# Editing a minibinder against a pentapeptide repeat protein

The target was a pentapeptide repeat-containing protein from Nostocales, or possibly one domain of it: MQAAEFSNANMELTNFTGADLRGAILSASVMTKSNLHKADLTNAMVDQVNLTGADLSDAVLKEALLFRATFNNVNITGADFTDAILDKAQIKELCQKASGVNSKTNVETRNSLGCR

The starting design was a 67-residue minibinder: SRFRERSRESERELRMLMWEVMKPINKMKDEEVKEKLLNKVWEIDNDKDLSVDEKIEKLRELLKLVQ

Computed backbone of the complex, before any changes:
Amino acid sequence: MQAAEFSNANMELTNFTGADLRGAILSASVMTKSNLHKADLTNAMVDQVNLTGADLSDAVLKEALLFRATFNNVNITGADFTDAILDKAQIKELCQKASGVNSKTNVETRNSLGCR
Amino acid sequence: SRFRERSRESERELRMLMWEVMKPINKMKDEEVKEKLLNKVWEIDNDKDLSVDEKIEKLRELLKLVQ
Repeated sequence: MQAAEFSNANMELTNFTGADLRGAILSASVMTKSNLHKADLTNAMVDQVNLTGADLSDAVLKEALLFRATFNNVNITGADFTDAILDKAQIKELCQKASGVNSKTNVETRNSLGCR
Repeated sequence: SRFRERSRESERELRMLMWEVMKPINKMKDEEVKEKLLNKVWEIDNDKDLSVDEKIEKLRELLKLVQ
């Protein structure tokens, strides 16, 4: 089995709209301002990724590893973070921005993060 | 080349093992223990003094403790 492997890659401004990135290994890559709108990142390793300014709207991040990823100025409207691996500080930050419902999974972004 | 292919296989094994270790940690109910263990995995991955194989060995030991 071969998963997509982009560890330590520079993927700034890359267009991944609707991409199937399930199980992808993106660890420590730069994805600033990338377009991940409606991308499927289920079970992907997104740890230590710089997502500053990225568009994660309507993305599916179920069970994704996001520990130490950076979310400055990220669009997460409708993203589904169900069972994603995040620390408390990341969840607190994302909850300040969370809104919407994922068009594919019908999960509310706030509920997927456990926001109050 | 064979050298590059072998290196990719070891890196793939390291990434998969990290995921295998972090899943049971993420299910832990004690938030302080969970965060400490997630940080431990990250520290192993980012230790510049460890080879990929050494990181794999340390993560296998950690996996035995968290299963």

All structures and binding effects described here were computed rather than measured.

## Candidate 1

With arginine 12 changed to lysine and leucine 38 to phenylalanine, binding was expected to stay level with the parent, the best design so far. On the binder's first helix, Lys12 preserved the salt bridge to the target's Glu5 and added packing against Ile25. On the second helix, Phe38 still met the target's Phe67 and also reached Ile85. Contacts elsewhere came and went, and the starting design remained the parent.

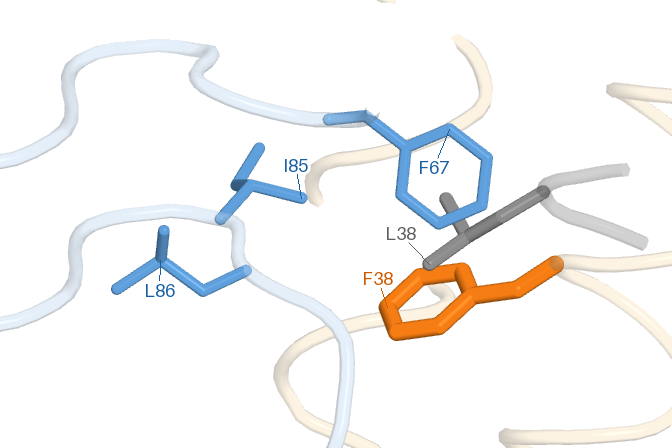
Leucine 38 to phenylalanine beside the target's Phe67, Ile85 and Leu86, with the old side chain gray, the new one orange and target residues blue. Only one of the repeated predictions is pictured each time, with dashes for its possible hydrogen bonds; only those that persist from model to model count as bonds in the text.

## Candidate 2

Here was the deal with serine 51 to threonine: it was predicted to bind about the same. This position lay in a binder loop, where neither side chain held a steady contact with the target, so the extra methyl group probably had little to act on.

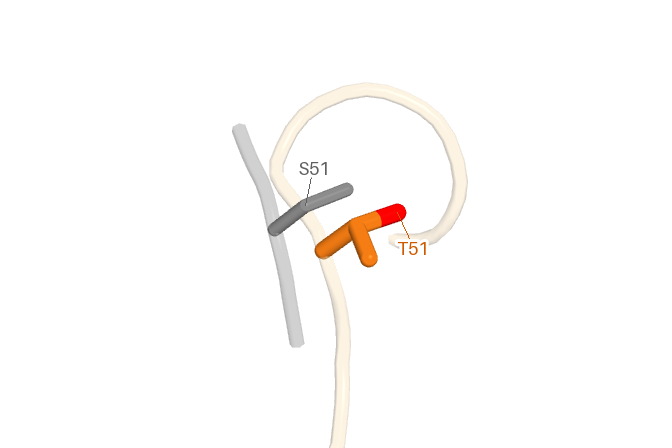
Serine 51 to threonine, with no target residue near enough to draw.

## Candidate 3

When arginine 15 went to lysine and aspartate 45 to lysine, predicted binding stayed flat. Arg15, on the first helix, had lain against the target's Ile25, Ser27 and Met45 and formed a salt bridge with Asp47. Lysine kept only the Ile25 contact. On the second helix, Lys45 removed a like-charge pairing with the target's Asp47, but only grazed that residue and gave up a hydrogen bond to Gln48. Gains and losses may have cancelled.

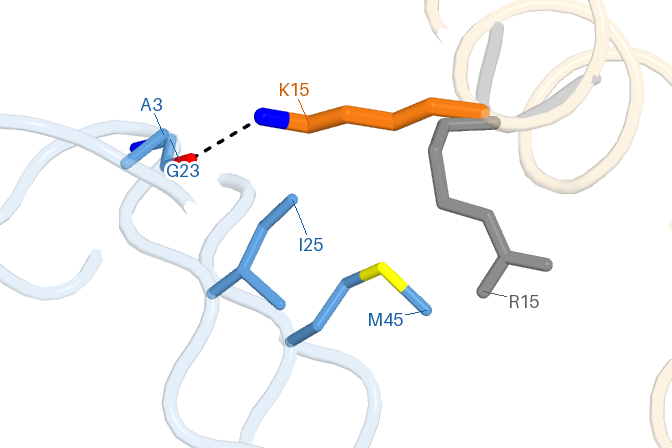
Arginine 15 to lysine near the target's Ile25 and Met45, with the old binder overlaid on the new pose.

## Candidate 4

The variant with tryptophan 19 to leucine and leucine 38 to tryptophan was computed to bind about as strongly as the parent. The smaller Leu19, on the first helix, still touched the target's Asn43 but let go of Met45. The bulkier Trp38 extended from the target's Phe67 to Asp87, while the binder lost hydrogen bonds to Arg68 and Gln48. Moving the large ring between helices brought no net benefit.

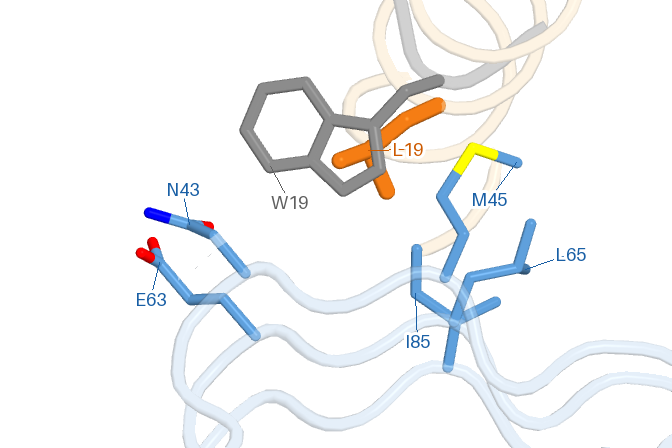
Tryptophan 19 to leucine, with the target's Asn43, Met45, Glu63, Leu65 and Ile85.

## Candidate 5

For arginine 12 to tyrosine, the affinity forecast showed no real departure from the parent. The salt bridge to the target's Glu5 disappeared, and the ring settled against Ala3 and Ile25 instead. Nonpolar packing could apparently stand in for the charge pair.

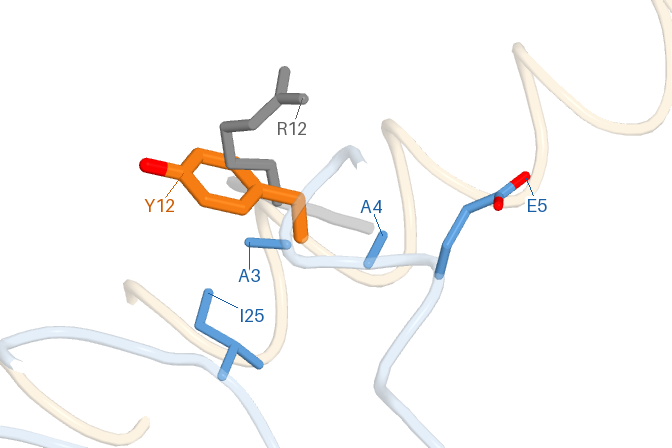
Arginine 12 to tyrosine, near the target's Ala3, Glu5 and Ile25.

## Candidate 6

With arginine 12 to serine and asparagine 39 to aspartate, binding was expected to decrease, and the parent stayed. Arg12 had paired with the target's Glu5, and Asn39, on the second helix, had hydrogen-bonded to the target's Arg68. The variant could not be placed reliably on the target, so its contacts offered no explanation. Either edit could have been responsible.

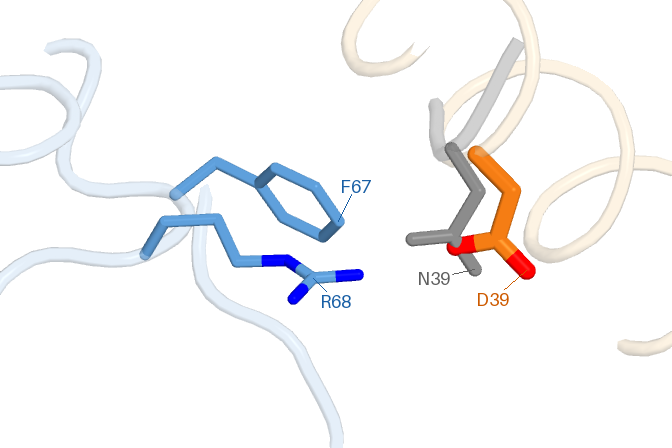
Asparagine 39 to aspartate near the target's Phe67 and Arg68, with the variant overlaid on the parent's pose.

## Candidate 7

The story for arginine 8 to tyrosine plus leucine 38 to isoleucine was weaker predicted binding. Arg8, on the first helix, had made no lasting contact, whereas Leu38 had rested on the target's Phe67. Isoleucine branches close to the backbone and suits a helix less well than leucine. That may have mattered, but the pose was too uncertain to interpret and neither edit was tried alone.

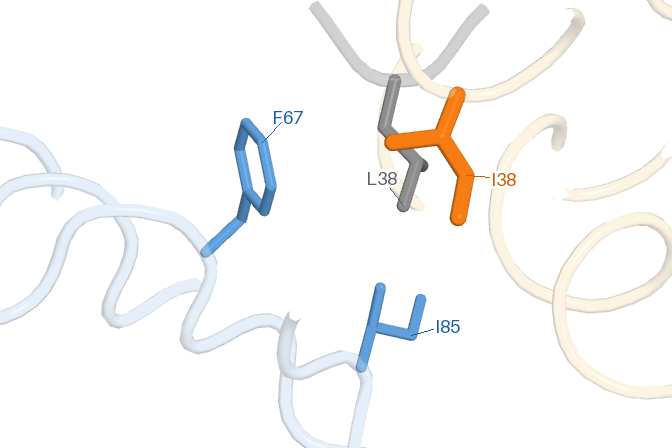
Leucine 38 to isoleucine, with the target's Phe67 and Ile85.

## Candidate 8

Applying arginine 12 to lysine and glutamate 35 to arginine left modelled binding roughly flat. The binder adopted a different pose, in which neither new residue steadily touched the target. Gone were the salt bridge from position 12 to the target's Glu5 and the grip of the second helix's Glu35 on the target's Lys88, including a hydrogen bond to its backbone. Given the changed pose, the tie said little about whether those contacts were dispensable.

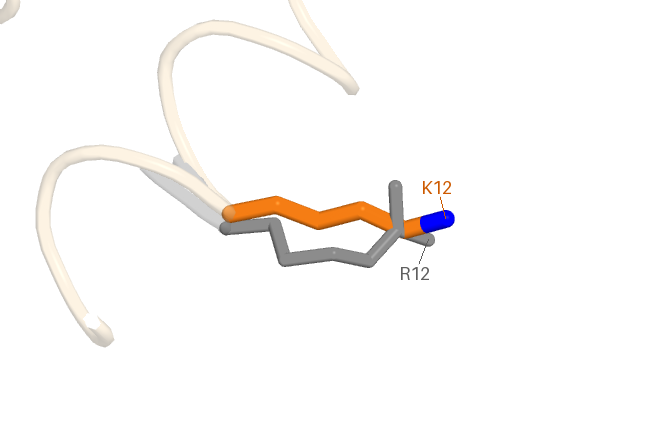
Arginine 12 to lysine, with the old binder overlaid on the new pose and no target residue within drawing range.

## Candidate 9

The pairing of arginine 12 to lysine with asparagine 39 to valine was predicted to bind about as tightly as the parent. Lys12 maintained the salt bridge to the target's Glu5. Valine, which has no polar side-chain group, lost the hydrogen bond to the target's Arg68 and merely brushed Phe67. That bond seemed to contribute little.

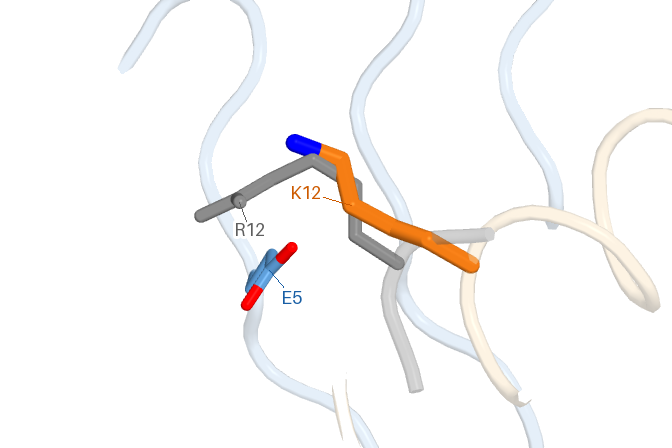
Arginine 12 to lysine, beside the target's Glu5.

## Candidate 10

Predicted affinity for arginine 8 to alanine with leucine 38 to glutamine: essentially unchanged. Position 8 stayed out of steady contact, and Gln38 leaned on the target's Phe67 as leucine had, so a neutral polar side chain appeared tolerable there. The binder shed hydrogen bonds to Arg68 and Gln48, while its Lys23 gained a salt bridge to the target's Glu63.

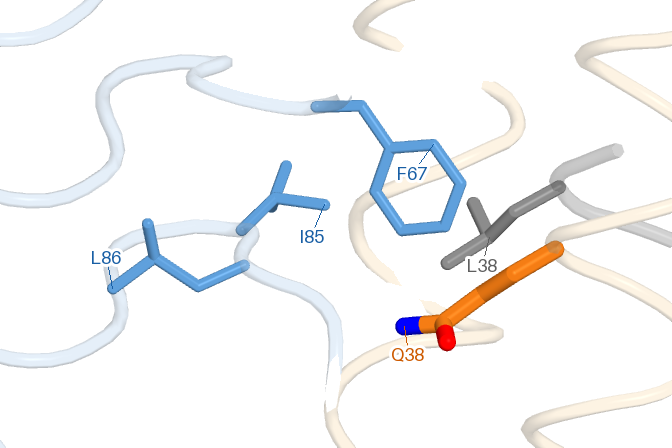
Leucine 38 to glutamine, with the target's Phe67, Ile85 and Leu86.

## Candidate 11

Once arginine 8 became glutamate and glutamate 31 became aspartate, binding was expected to hold level. On the second helix, Glu31 had hardly reached the target's Lys88, but Asp31 packed against it and formed a salt bridge. Meanwhile Glu8 placed a negative charge near the target's Glu5, possibly offsetting the attraction. The starting design was still the parent.

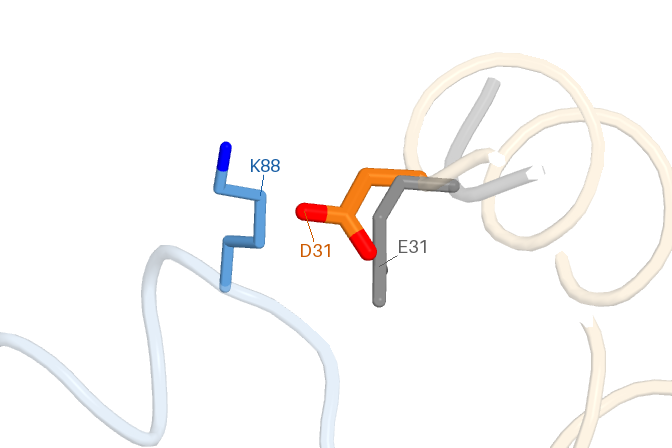
Glutamate 31 to aspartate, next to the target's Lys88.

## Candidate 12

Here was how methionine 18 to valine fared: it was predicted to bind far better. Met18, on the first helix, had only skimmed the target's Met45 and Asp47, whereas Val18 packed against Met45. A compact, less flexible nonpolar side chain plausibly fitted this spot more snugly, although the contact change looked modest for so large a gain. Val18 was carried forward in the new parent.

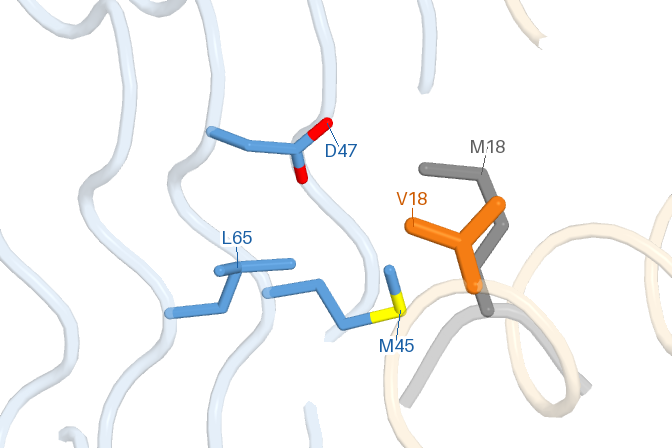
Methionine 18 to valine, with the target's Met45, Asp47 and Leu65.

## Candidate 13

When asparagine 39 was changed to tyrosine, computed binding stayed flat. The hydrogen bond to the target's Arg68 gave way to glancing contact with Phe67 and Arg68. As with valine, losing that bond seemed to cost little, and the ring found no close fit. The edit was not kept.

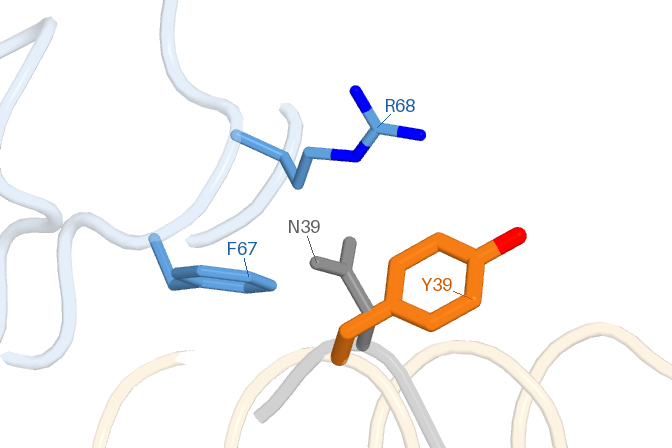
Asparagine 39 to tyrosine, near the target's Phe67 and Arg68.

## Candidate 14

The variant carrying tryptophan 19 to tyrosine and glutamate 32 to aspartate was predicted to bind far more strongly than the parent. Tyr19 retained tryptophan's packing on the target's Asn43, Met45 and Leu65, and added hydrogen bonds to Asn43 and the backbone of Glu63. A ring tipped with a hydroxyl suits such a mix of greasy and polar groups.

On the second helix, Glu32 had lacked a steady partner, but Asp32 formed a salt bridge with the target's Lys88. Either edit or both could have produced the gain, and both joined Val18 in the new parent.

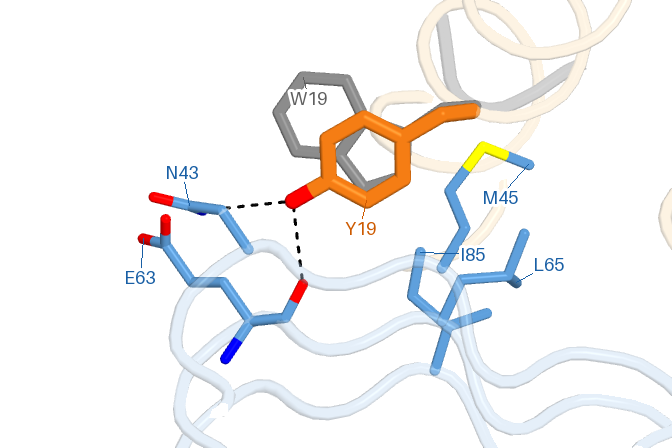
Tryptophan 19 to tyrosine, among the target's Asn43, Met45, Glu63, Leu65 and Ile85.

## Candidate 15

The affinity forecast for arginine 12 to alanine with asparagine 39 to glutamate was a decline from the parent. Ala12 lost the salt bridge to the target's Glu5 and scarcely touched it, while Glu39 turned the hydrogen bond with the target's Arg68 into a salt bridge. Like candidate 6, this one combined a small residue at 12 with an acid at 39, so the two effects could not be separated. Neither edit was kept.

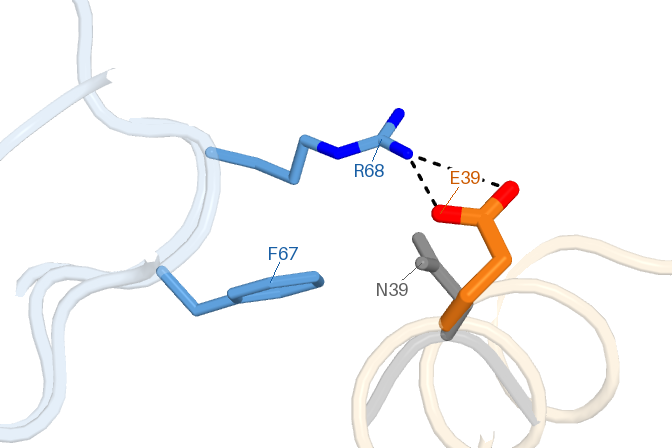
Asparagine 39 to glutamate, with the target's Phe67 and Arg68.

## Candidate 16

With glutamate 31 to threonine and glutamate 35 to aspartate, binding was expected to increase. The edited positions kept their contacts: Thr31 lay against the target's Lys88, and Asp35 packed on Asp87 and Lys88, bonded to the Lys88 backbone and still sat near Asp87's like charge.

Elsewhere, the binder's Tyr19 reached the target's Ile85 and its Asn26 hydrogen-bonded to the backbone of Asp83 and Ala84, though its Asp45 lost the bond to Gln48. The shorter side chains may together have let the binder settle closer to this stretch of the target. Both edits were carried into the new parent.

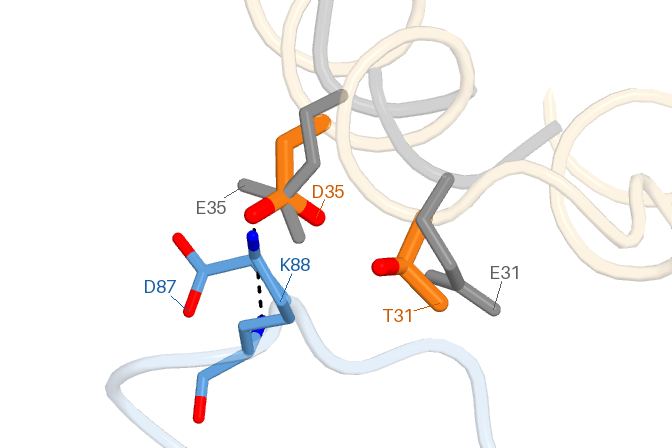
Glutamate 35 to aspartate and glutamate 31 to threonine, beside the target's Asp87 and Lys88.

## Candidate 17

As for leucine 38 to lysine, it was predicted to bind worse. Leu38 had by now been packing on the target's Phe67, Ile85 and Asp87. Lysine kept Phe67 and Ile85 and hydrogen-bonded to the backbone of Leu86, but the binder's Lys34 lost its own bond to that backbone, and its Asn26 lost the bond to Asp83. Since neutral glutamine had been tolerated in an earlier parent, the likelier problem was a full charge on this greasy patch. Leu38 stayed.

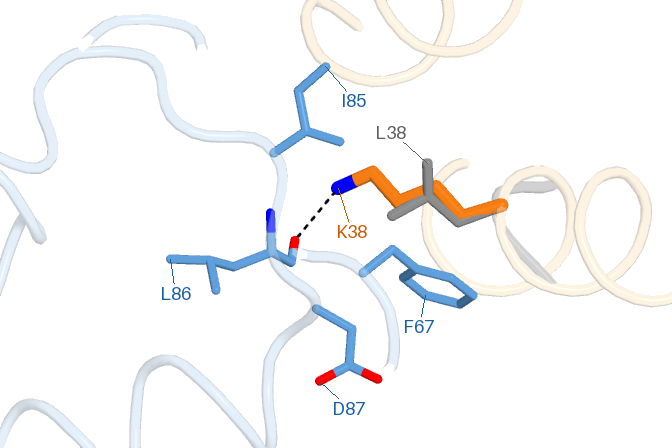
Leucine 38 to lysine, with the target's Phe67, Ile85, Leu86 and Asp87.

## Candidate 18

When arginine 15 was changed to proline, predicted binding went down sharply. Arg15 had packed on the target's Ile25 and Met45, hydrogen-bonded to Ser27 and formed a salt bridge with Asp47. Proline managed only a faint touch on Met45, and the binder's Val18, Met22 and Thr31 lost packing too. Lysine had earlier given up most of arginine's contacts without a net penalty, albeit alongside another edit, so proline's tendency to disrupt a helix probably added to the damage. The parent stood.

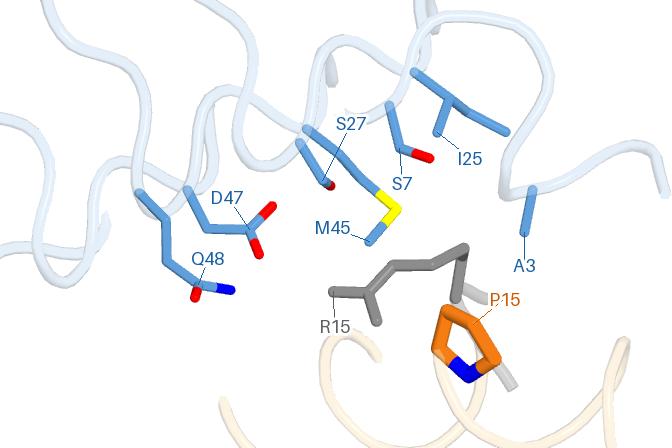
Arginine 15 to proline, with the target's Ile25, Ser27, Met45 and Asp47.

## Candidate 19

The variant with phenylalanine 3 to proline and leucine 38 to lysine was computed to bind less strongly than the parent. Position 3, near the start of the first helix, had no steady target contact either way. Lys38 again bonded to the backbone of the target's Leu86, and the binder's Lys34 and Asn26 again lost their bonds to Leu86 and Asp83. Lysine alone had already lowered predicted binding, so it was the likely cause. Neither edit was kept.

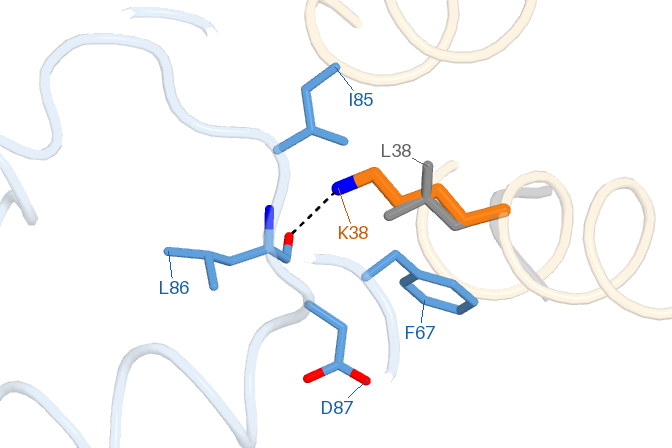
Leucine 38 to lysine in this paired variant, near the target's Phe67, Ile85, Leu86 and Asp87.

## The best design and what the target wants

Candidate 16 was best overall, with a confidently modelled interface and far stronger predicted binding than the start. It carried methionine 18 to valine, tryptophan 19 to tyrosine, glutamate 31 to threonine, glutamate 32 to aspartate and glutamate 35 to aspartate.

Its sequence was: SRFRERSRESERELRMLVYEVMKPINKMKDTDVKDKLLNKVWEIDNDKDLSVDEKIEKLRELLKLVQ

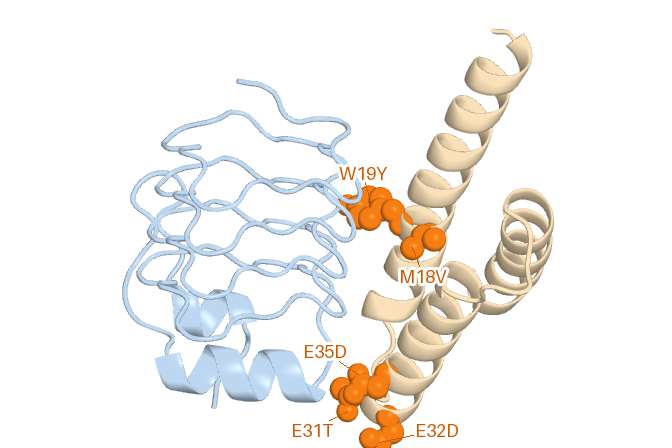
The whole final complex, with the target pale blue, the binder pale orange and the side chains that differ from the start shown as orange spheres.

The predictions favored close packing over the target's nonpolar Met45, Leu65, Phe67 and Ile85. On the binder, that meant a compact valine at 18, the only gain traced to a single edit, along with Met22, Leu38 and Trp42. Tyrosine at 19 combined packing with hydrogen bonds to the target's Asn43 and Glu63 backbone.

Around that core, the favored design used polar residues. The binder's Arg15 paired with the target's Asp47, and its Asn26 and Lys34 bonded to exposed target backbone. Short side chains, Thr31, Asp32 and Asp35, gathered around the target's Lys88, though each arrived in a paired edit. Binder position 12 accepted arginine, lysine or tyrosine, and position 39 accepted asparagine, valine or tyrosine.

The predictions argued most clearly against proline at binder position 15 and lysine at 38. They also disfavored two combinations whose parts were never separated: a small residue at 12 with an acid at 39, and tyrosine at 8 with isoleucine at 38.